# Mutating a minibinder against a putative colanic acid biosynthesis acetyltransferase

The target is a bacterial putative colanic acid biosynthesis acetyltransferase.

Target sequence: MSSKACLGPRVNCYCIAPVVLGERVVVSQGVHLCTGSHNYNSITFSLYAKPITIESDAWICSEAFVGPGVSVGEGTVIGARAVVIRSQPRWMVCAGNPARPLKARIHPKAVDSHSGDTQI

Starting binder: GELRFFDDTPPLVSFTDDKGTTTLYSARQLSPRDFVEIARDHERRWRRAGENGTLALNSPNGVRTYSSDQLAAMSDDELAAAFEEFRRLAQ

Backbone model:
């Protein structure tokens, strides 16, 4: 894994398709990364798998679920116990079941962009 | 900063490119044949991109790493054997 990615205790990775982690990703304790599910629109209820992508600087908080084929955008925070069944945009705070964007995440460097300091 | 593993994290296969992107697979869900195919696919992608990627076999007992050059020097049989030994030791 990336030297800066961190997986907490009891993270469950059901990786029958790949899970892709960017740099500095944090996956907190008890998170479930599930690349497999069943096609409930199929007569046979067949198993399928789709990769998960968690982009750089994203933070998946404790006991969240991330489902097949989901991309979590760069810098996005997924709230504790959220159920992420659709991809989430970058630099947001997302939560709930199903998870959805609630507000923008403030990038640390973006906060320090106010006036008063002009250096070239 | 290093990737951190806890005692209850299952064994993982990881491929990391020069950009720091890591692709994970559950070691328990891979046959040796599938592992070799995946490893050669990653090696080819790195070679096309001019990158020096790293394969890691990760477990609570330790991490074994293989550079792109080491993978290129290993036969498919040698690579499969290394994976089989890793799975046996990580149980």
């Amino acid at each position: 894994m990336s030297s800066k990615a961190c997986l907490g205790p009891r993270v469950n990775c059901y990786c029958i398709a790949p899970v892709v982690l960017g740099e500095r990703v944090v996956v907190s304790q008890g998170v479930h990364l599930c690349t497999g599910s069943h096609n409930y629109n199929s007569i046979t209820f067949s198993l399928y798998a789709k990769p998960i992508t968690i982009e750089s600087d994203a933070w998946i908080c404790s006991e969240a679920f991330v489902g097949p084929g989901v991309s979590v955008g760069e810098g996005t925070v997924i709230g504790a116990r959220a159920v992420v069944i659709r991809s989430q945009p970058r630099w947001m705070v997302c939560a709930g079941n199903p998870a959805r964007p609630l507000k923008a995440r403030i990038h640390p460097k973006a906060v320090d962009s106010h006036s008063g300091d002009t250096q070239i | 900063g290093e990737l951190r593993f806890f005692d209850d994290t299952p064994p993982l296969v990881s491929f990391t490119d020069d950009k720091g992107t890591t692709t994970l697979y559950s070691a328990r869900q891979l046959s040796p044949r599938d592992f070799v195919e995946i490893a050669r696919d990653h090696e080819r992608r790195w070679r096309r991109a001019g990158e020096n990627g790293t394969l890691a076999l990760n477990s609570p007992n330790g991490v074994r790493t293989y550079s792109s050059d080491q993978l290129a020097a290993m036969s498919d049989d040698e690579l499969a054997a290394a994976f089989e030994e890793f799975r046996r030791l990580a149980q």

All structures and binding outcomes here were predicted by computation, and none was tested experimentally.

## L3→F and T23→I

This mutant underperformed in silico against the starting binder, the first reference. Binder L3 had rested against target M1 and A5 and shared a backbone hydrogen bond with target S3; phenylalanine held no lasting contact. At binder position 23, isoleucine kept target V20 but lost P18. The pose also shifted, so bulkier side chains may have fitted poorly. The reference stayed, as it did whenever a mutant underperformed.

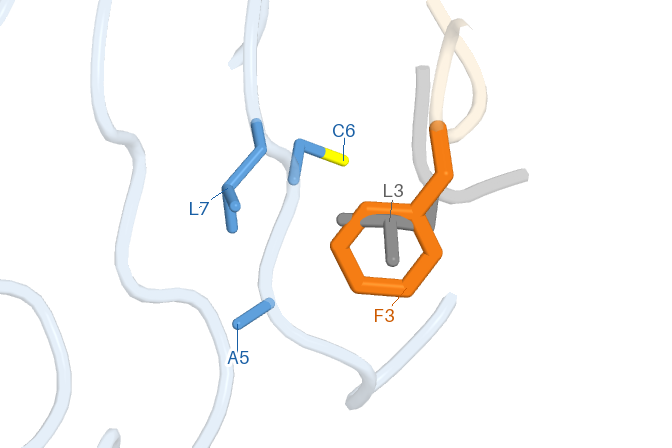
L3→F near target A5, C6 and L7, with the old side chain gray, the new one orange and target residues blue. The close-ups each come from a single predicted structure, whose polar contacts are dashed; the text follows the consensus of the predictions, so the two can differ.

## R4→M and N58→L

The pair was predicted to impair binding. Methionine lay against target C6 as arginine had, while binder position 58 lost a faint contact with target M1. Contacts gained elsewhere, including a salt bridge from binder D8 to target R10, left the decline unexplained.

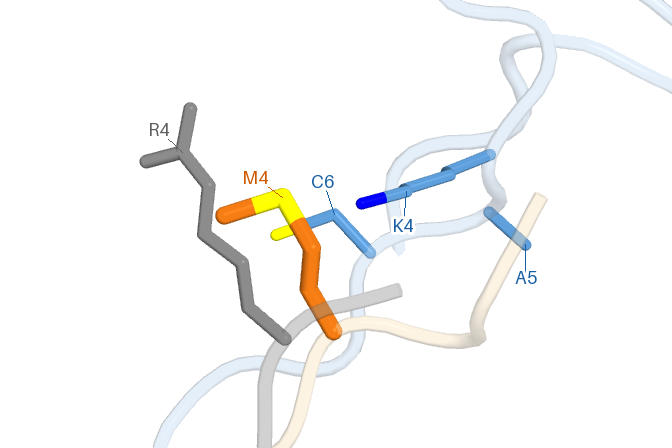
R4→M beside target K4, A5 and C6.

## F6→L and L24→N

These mutations were predicted to impair binding severely, and the binder could not be placed reliably. Its F6 had covered target L7, G8 and P9, while its L24 had hydrogen-bonded to target V19 through the backbone and leaned on target L21. Losing an aromatic ring and making a leucine polar probably removed useful hydrophobic surface.

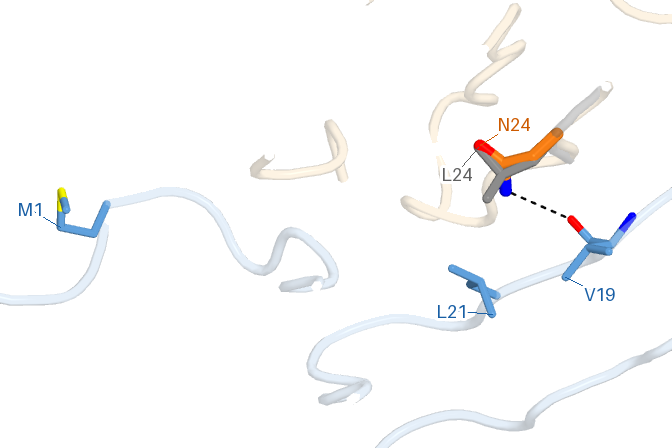
L24→N with target M1, V19 and L21.

## L12→V and Y25→I

The mutant underperformed in silico, and its position on the target was uncertain. Binder L12 had only grazed target L7, but Y25 had lain against target P18. Aromatic rings stack well on proline, which isoleucine may have been unable to imitate.

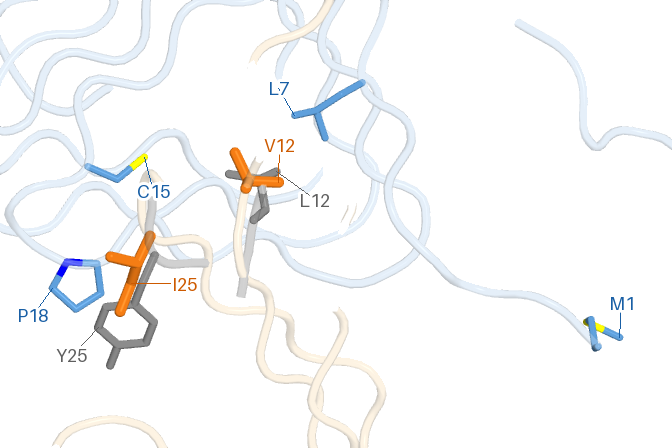
Y25→I and L12→V with target M1, L7, C15 and P18.

## T9→N and Q29→T

Together, these loop mutations were predicted to improve binding, and the mutant became the reference. Binder position 9 traded a light touch on target G8 for similar ones on R10 and V11. Position 29 now brushed target C15 as well as I16, and binder L3 gained contact with target L7. The loops may have settled better, though neither mutation could be credited alone.

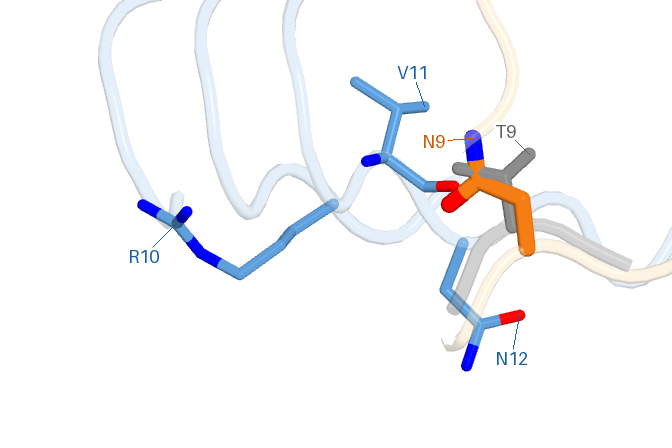
T9→N near target R10, V11 and N12.

## D8→H and Y25→E

This combination underperformed badly in silico and yielded no trustworthy complex. Binder D8 had sat against target R10, and Y25 against target P18. Histidine gave up a negative charge suited to arginine, while glutamate replaced a ring with a charge; either could have been costly.

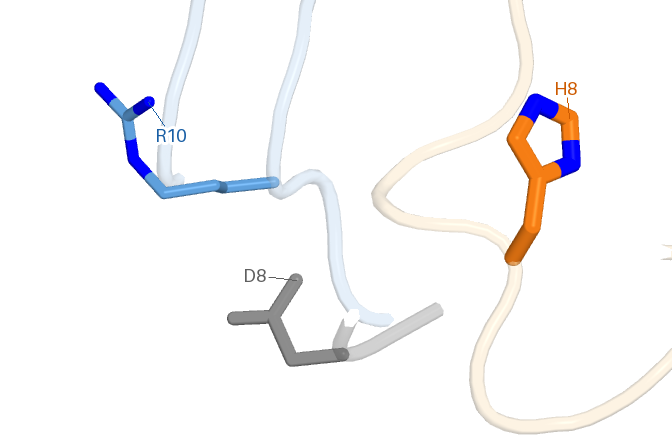
D8→H near target R10, overlaid on the reference pose.

## N9→Y and K19→R

Binding was predicted to be strongly impaired. Tyrosine lost the light contacts that binder N9 had made with target R10 and V11, whereas arginine skimmed target E23 just as lysine had. The loop may have lacked room for a ring, but such small contact changes hardly explained so large a drop.

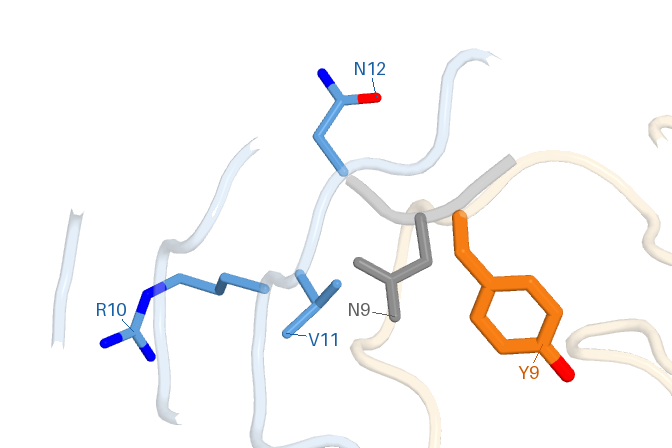
N9→Y with target R10, V11 and N12.

## L12→F and S26→Y

In silico, this mutant underperformed the reference. Binder L12 had nestled against target C13, a contact phenylalanine lost. At position 26, tyrosine left target C15 and hydrogen-bonded to the backbone of target L33, while binder L3 lost target L7. The new bond apparently did not make up for the lost packing.

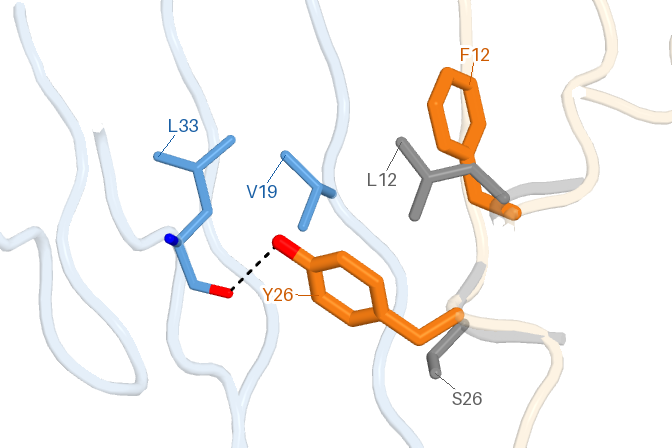
S26→Y and L12→F with target V19 and L33.

## E2→D and F6→I

These mutations were predicted to impair binding. The shorter acid still grazed target K4 but no longer A5. Isoleucine kept the contacts with target G8 and P9, and binder N9 gained a hydrogen bond to the backbone of target R10. A flat ring may have covered the glycine and proline better than a branched chain.

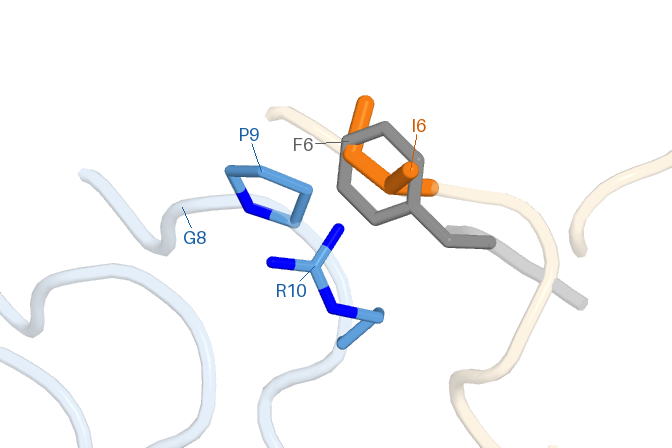
F6→I beside target G8, P9 and R10.

## L12→F and Y25→H

The mutant underperformed by a wide margin in silico. Phenylalanine again lost target C13 and merely brushed L7, while histidine stayed against target P18. Since L12→F had fared less badly alongside S26→Y, the smaller, more polar histidine ring probably added to the loss.

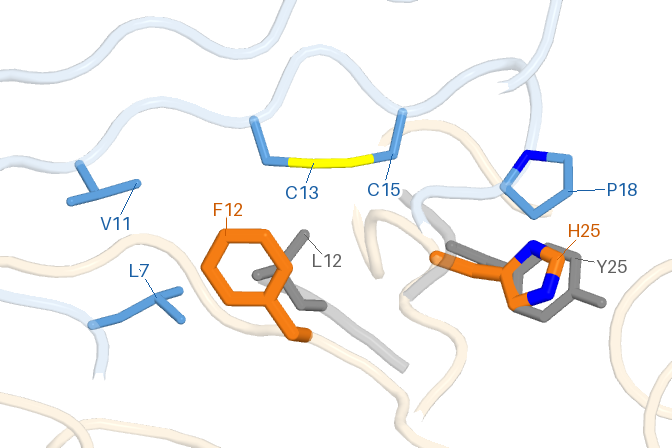
Y25→H and L12→F with target L7, V11, C13, C15 and P18.

## K19→L and T21→L

The two leucines were predicted to impair binding sharply. Binder position 19 stayed at the fringe of target E23 but lost its complementary charge. Position 21 went from grazing target V20 and L21 to pressing on V20. Charge alone could not explain both mutants at position 19, since the earlier arginine had retained it.

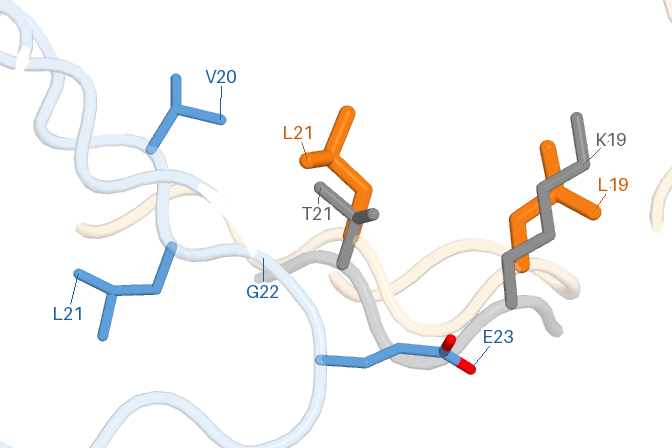
T21→L and K19→L with target V20, L21, G22 and E23.

## T16→L and T54→R

This mutant outperformed the reference in silico and replaced it. Neither binder strand position touched the target consistently before or after, so the contacts offered no explanation. An indirect effect through the binder's own sheet was possible.

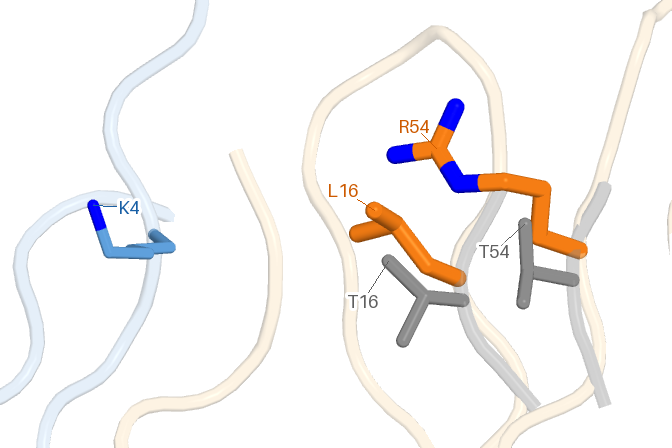
T16→L and T54→R with target K4.

## T22→V and P60→S

The pair was predicted to impair binding. Valine preserved the backbone hydrogen bond from binder position 22 to target L21, and position 60 remained without a stable target contact. Losing threonine's hydroxyl or proline's rigidity might have mattered, but the contacts did not show why.

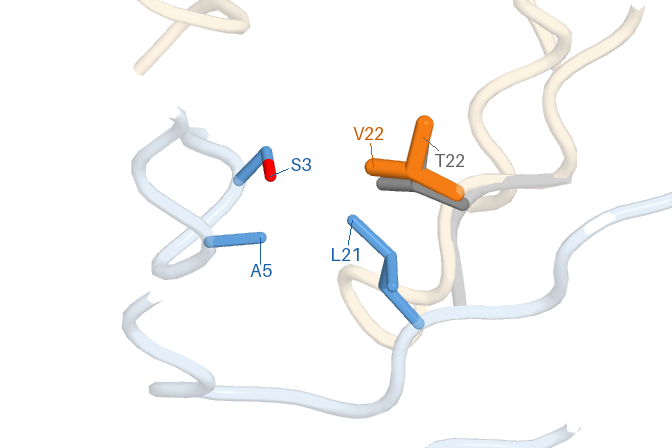
T22→V with target S3, A5 and L21.

## T22→V and N61→K

This mutant also underperformed in silico. The backbone bond to target L21 survived and binder position 61 had no consistent target contact, but the salt bridge between binder D8 and target R10 disappeared. Two declines sharing T22→V suggested, without proving, a preference for threonine.

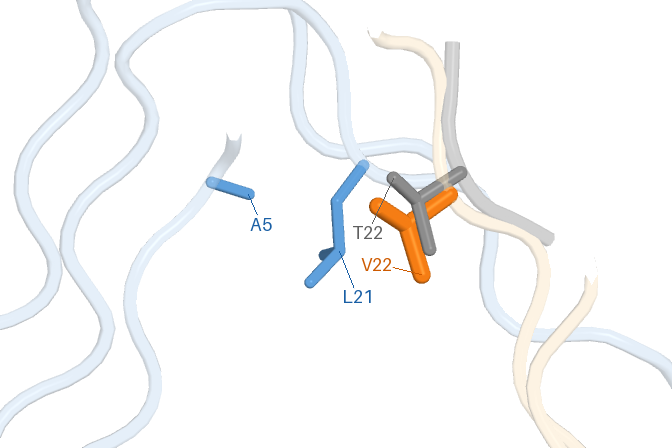
T22→V with target A5 and L21.

## L3→Y and L24→Y

The tyrosines were predicted to impair binding greatly, leaving no dependable binding mode. Binder L3 had fitted against target A5 and L7, and L24 had paired with the backbone of target V19 while touching L21. Rigid rings with polar tips may have suited these hydrophobic spots poorly.

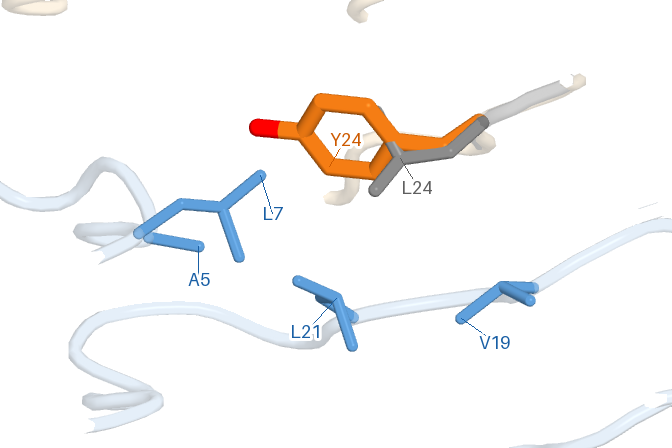
L24→Y with target A5, L7, V19 and L21.

## L24→W and Y25→Q

In silico, the mutant fell far below the reference and could not be positioned with confidence. Both mutations lay in the binder's second strand, which had met target P18, V19 and L21. Tryptophan may have crowded the strand pairing, while glutamine offered the proline no ring.

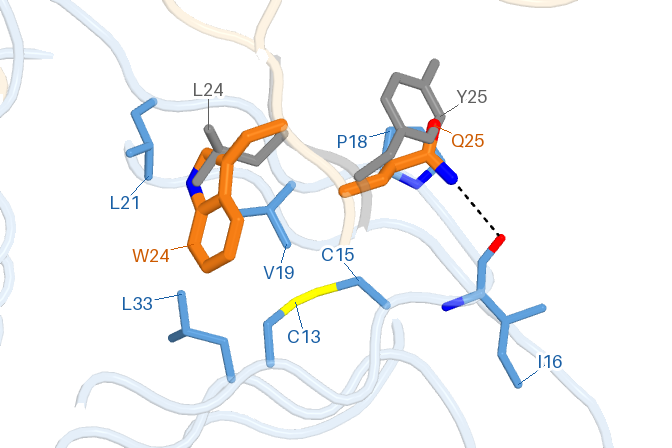
L24→W and Y25→Q with target C13, C15, I16, P18, V19, L21 and L33.

## G1→S and S26→A

These mutations were predicted to improve binding, and both passed into the new reference. Binder position 1 still only skimmed target K4. Alanine rested on target Y14, whereas serine had rested on C15, and binder T29 gained a hydrogen bond to the backbone of target C15. A small nonpolar side chain plausibly seated better here, although its effect was not isolated.

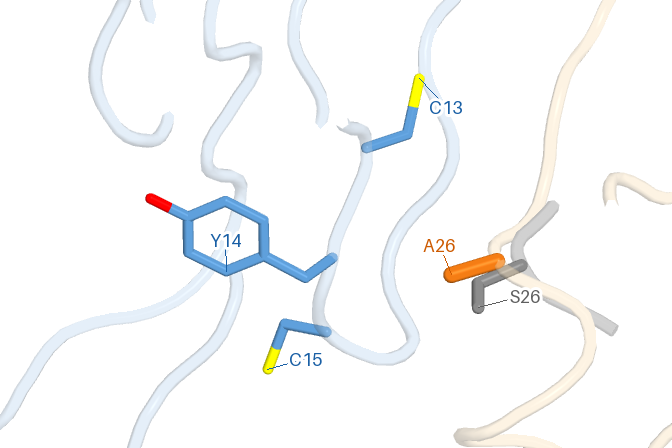
S26→A beside target C13, Y14 and C15.

## L16→W and G20→H

The mutant underperformed heavily in silico. Binder L16 had by then come to lie against target K4, and tryptophan lost that contact. Histidine pressed on target E23, where glycine had lightly touched L21, G22 and E23, and binder T29 gained contact with target I16. The added bulk may have strained the binder's hairpin.

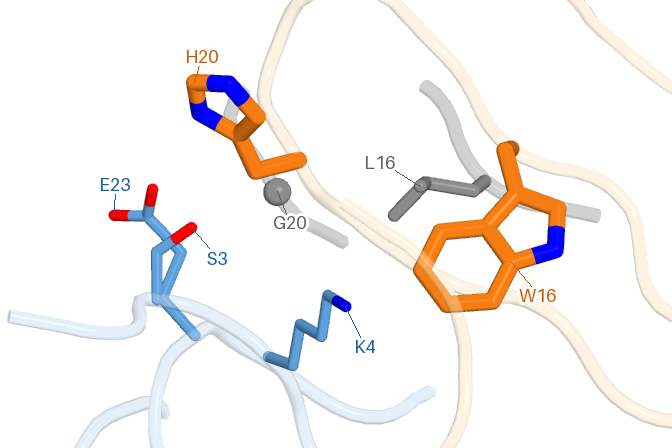
G20→H and L16→W with target S3, K4 and E23.

## T22→W and A26→V

A large impairment of binding was predicted, with no reliable placement of the binder. Its T22 had bonded to the backbone of target L21, and its A26 had sat against target Y14. Enlarging both ends of this stretch may have kept the strand from lying flat.

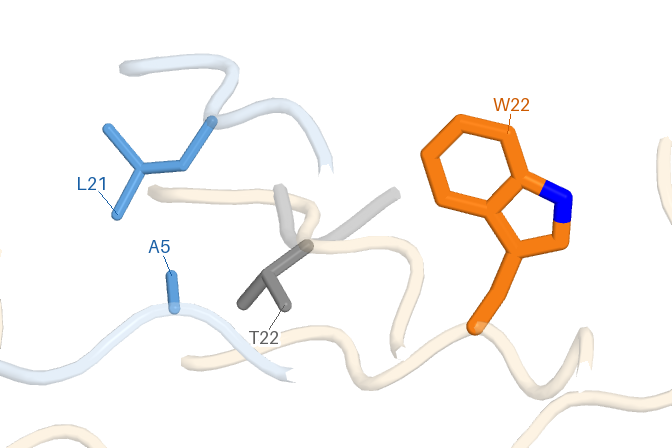
T22→W with target A5 and L21, overlaid on the reference pose.

## What the predictions favor

The best design carried G1→S, T9→N, T16→L, S26→A, Q29→T and T54→R. It far outperformed the starting binder in silico, with a confidently predicted interface.

Final binder: SELRFFDDNPPLVSFLDDKGTTTLYAARTLSPRDFVEIARDHERRWRRAGENGRLALNSPNGVRTYSSDQLAAMSDDELAAAFEEFRRLAQ

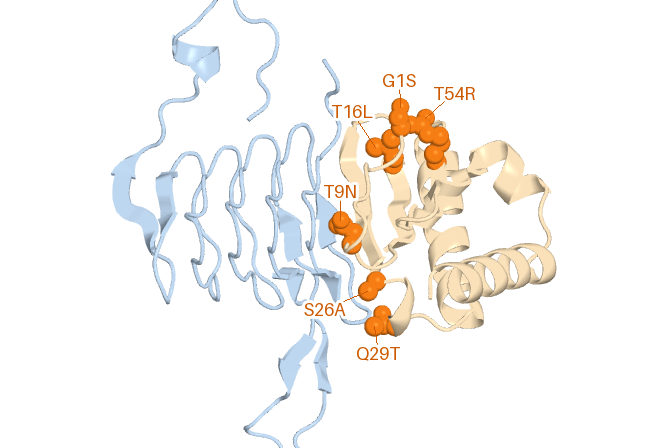
The final complex, with the target pale blue, the binder pale orange and the mutated side chains as orange spheres.

Because mutations came in pairs, preferences at single positions remain inferences. The predictions favor a binder strand whose T22 and L24 form backbone hydrogen bonds with target L21 and V19, respectively. Along it, they favor a medium hydrophobic side chain at 24 against target L21, threonine at 23 and tyrosine at 25 against target P18, and a small alanine at 26 against target Y14. Binder T29 extends this edge by bonding to the backbone of target C15.

A second patch favors binder leucines at 3, 12 and 16 against target L7, C13 and K4, respectively. Between them, it favors binder F6 over target G8 and P9, an acidic D8 for target R10, a compact polar N9 bonding to the backbone of target G8, and P10 against target N12. Binder R54 lay near the like-charged target K4, so it should not be read as a favorable contact.

The predictions argue against replacing binder F6, L24 or Y25, removing the charge of D8, or putting large rings at binder positions 3, 9, 12, 16, 22 and 26.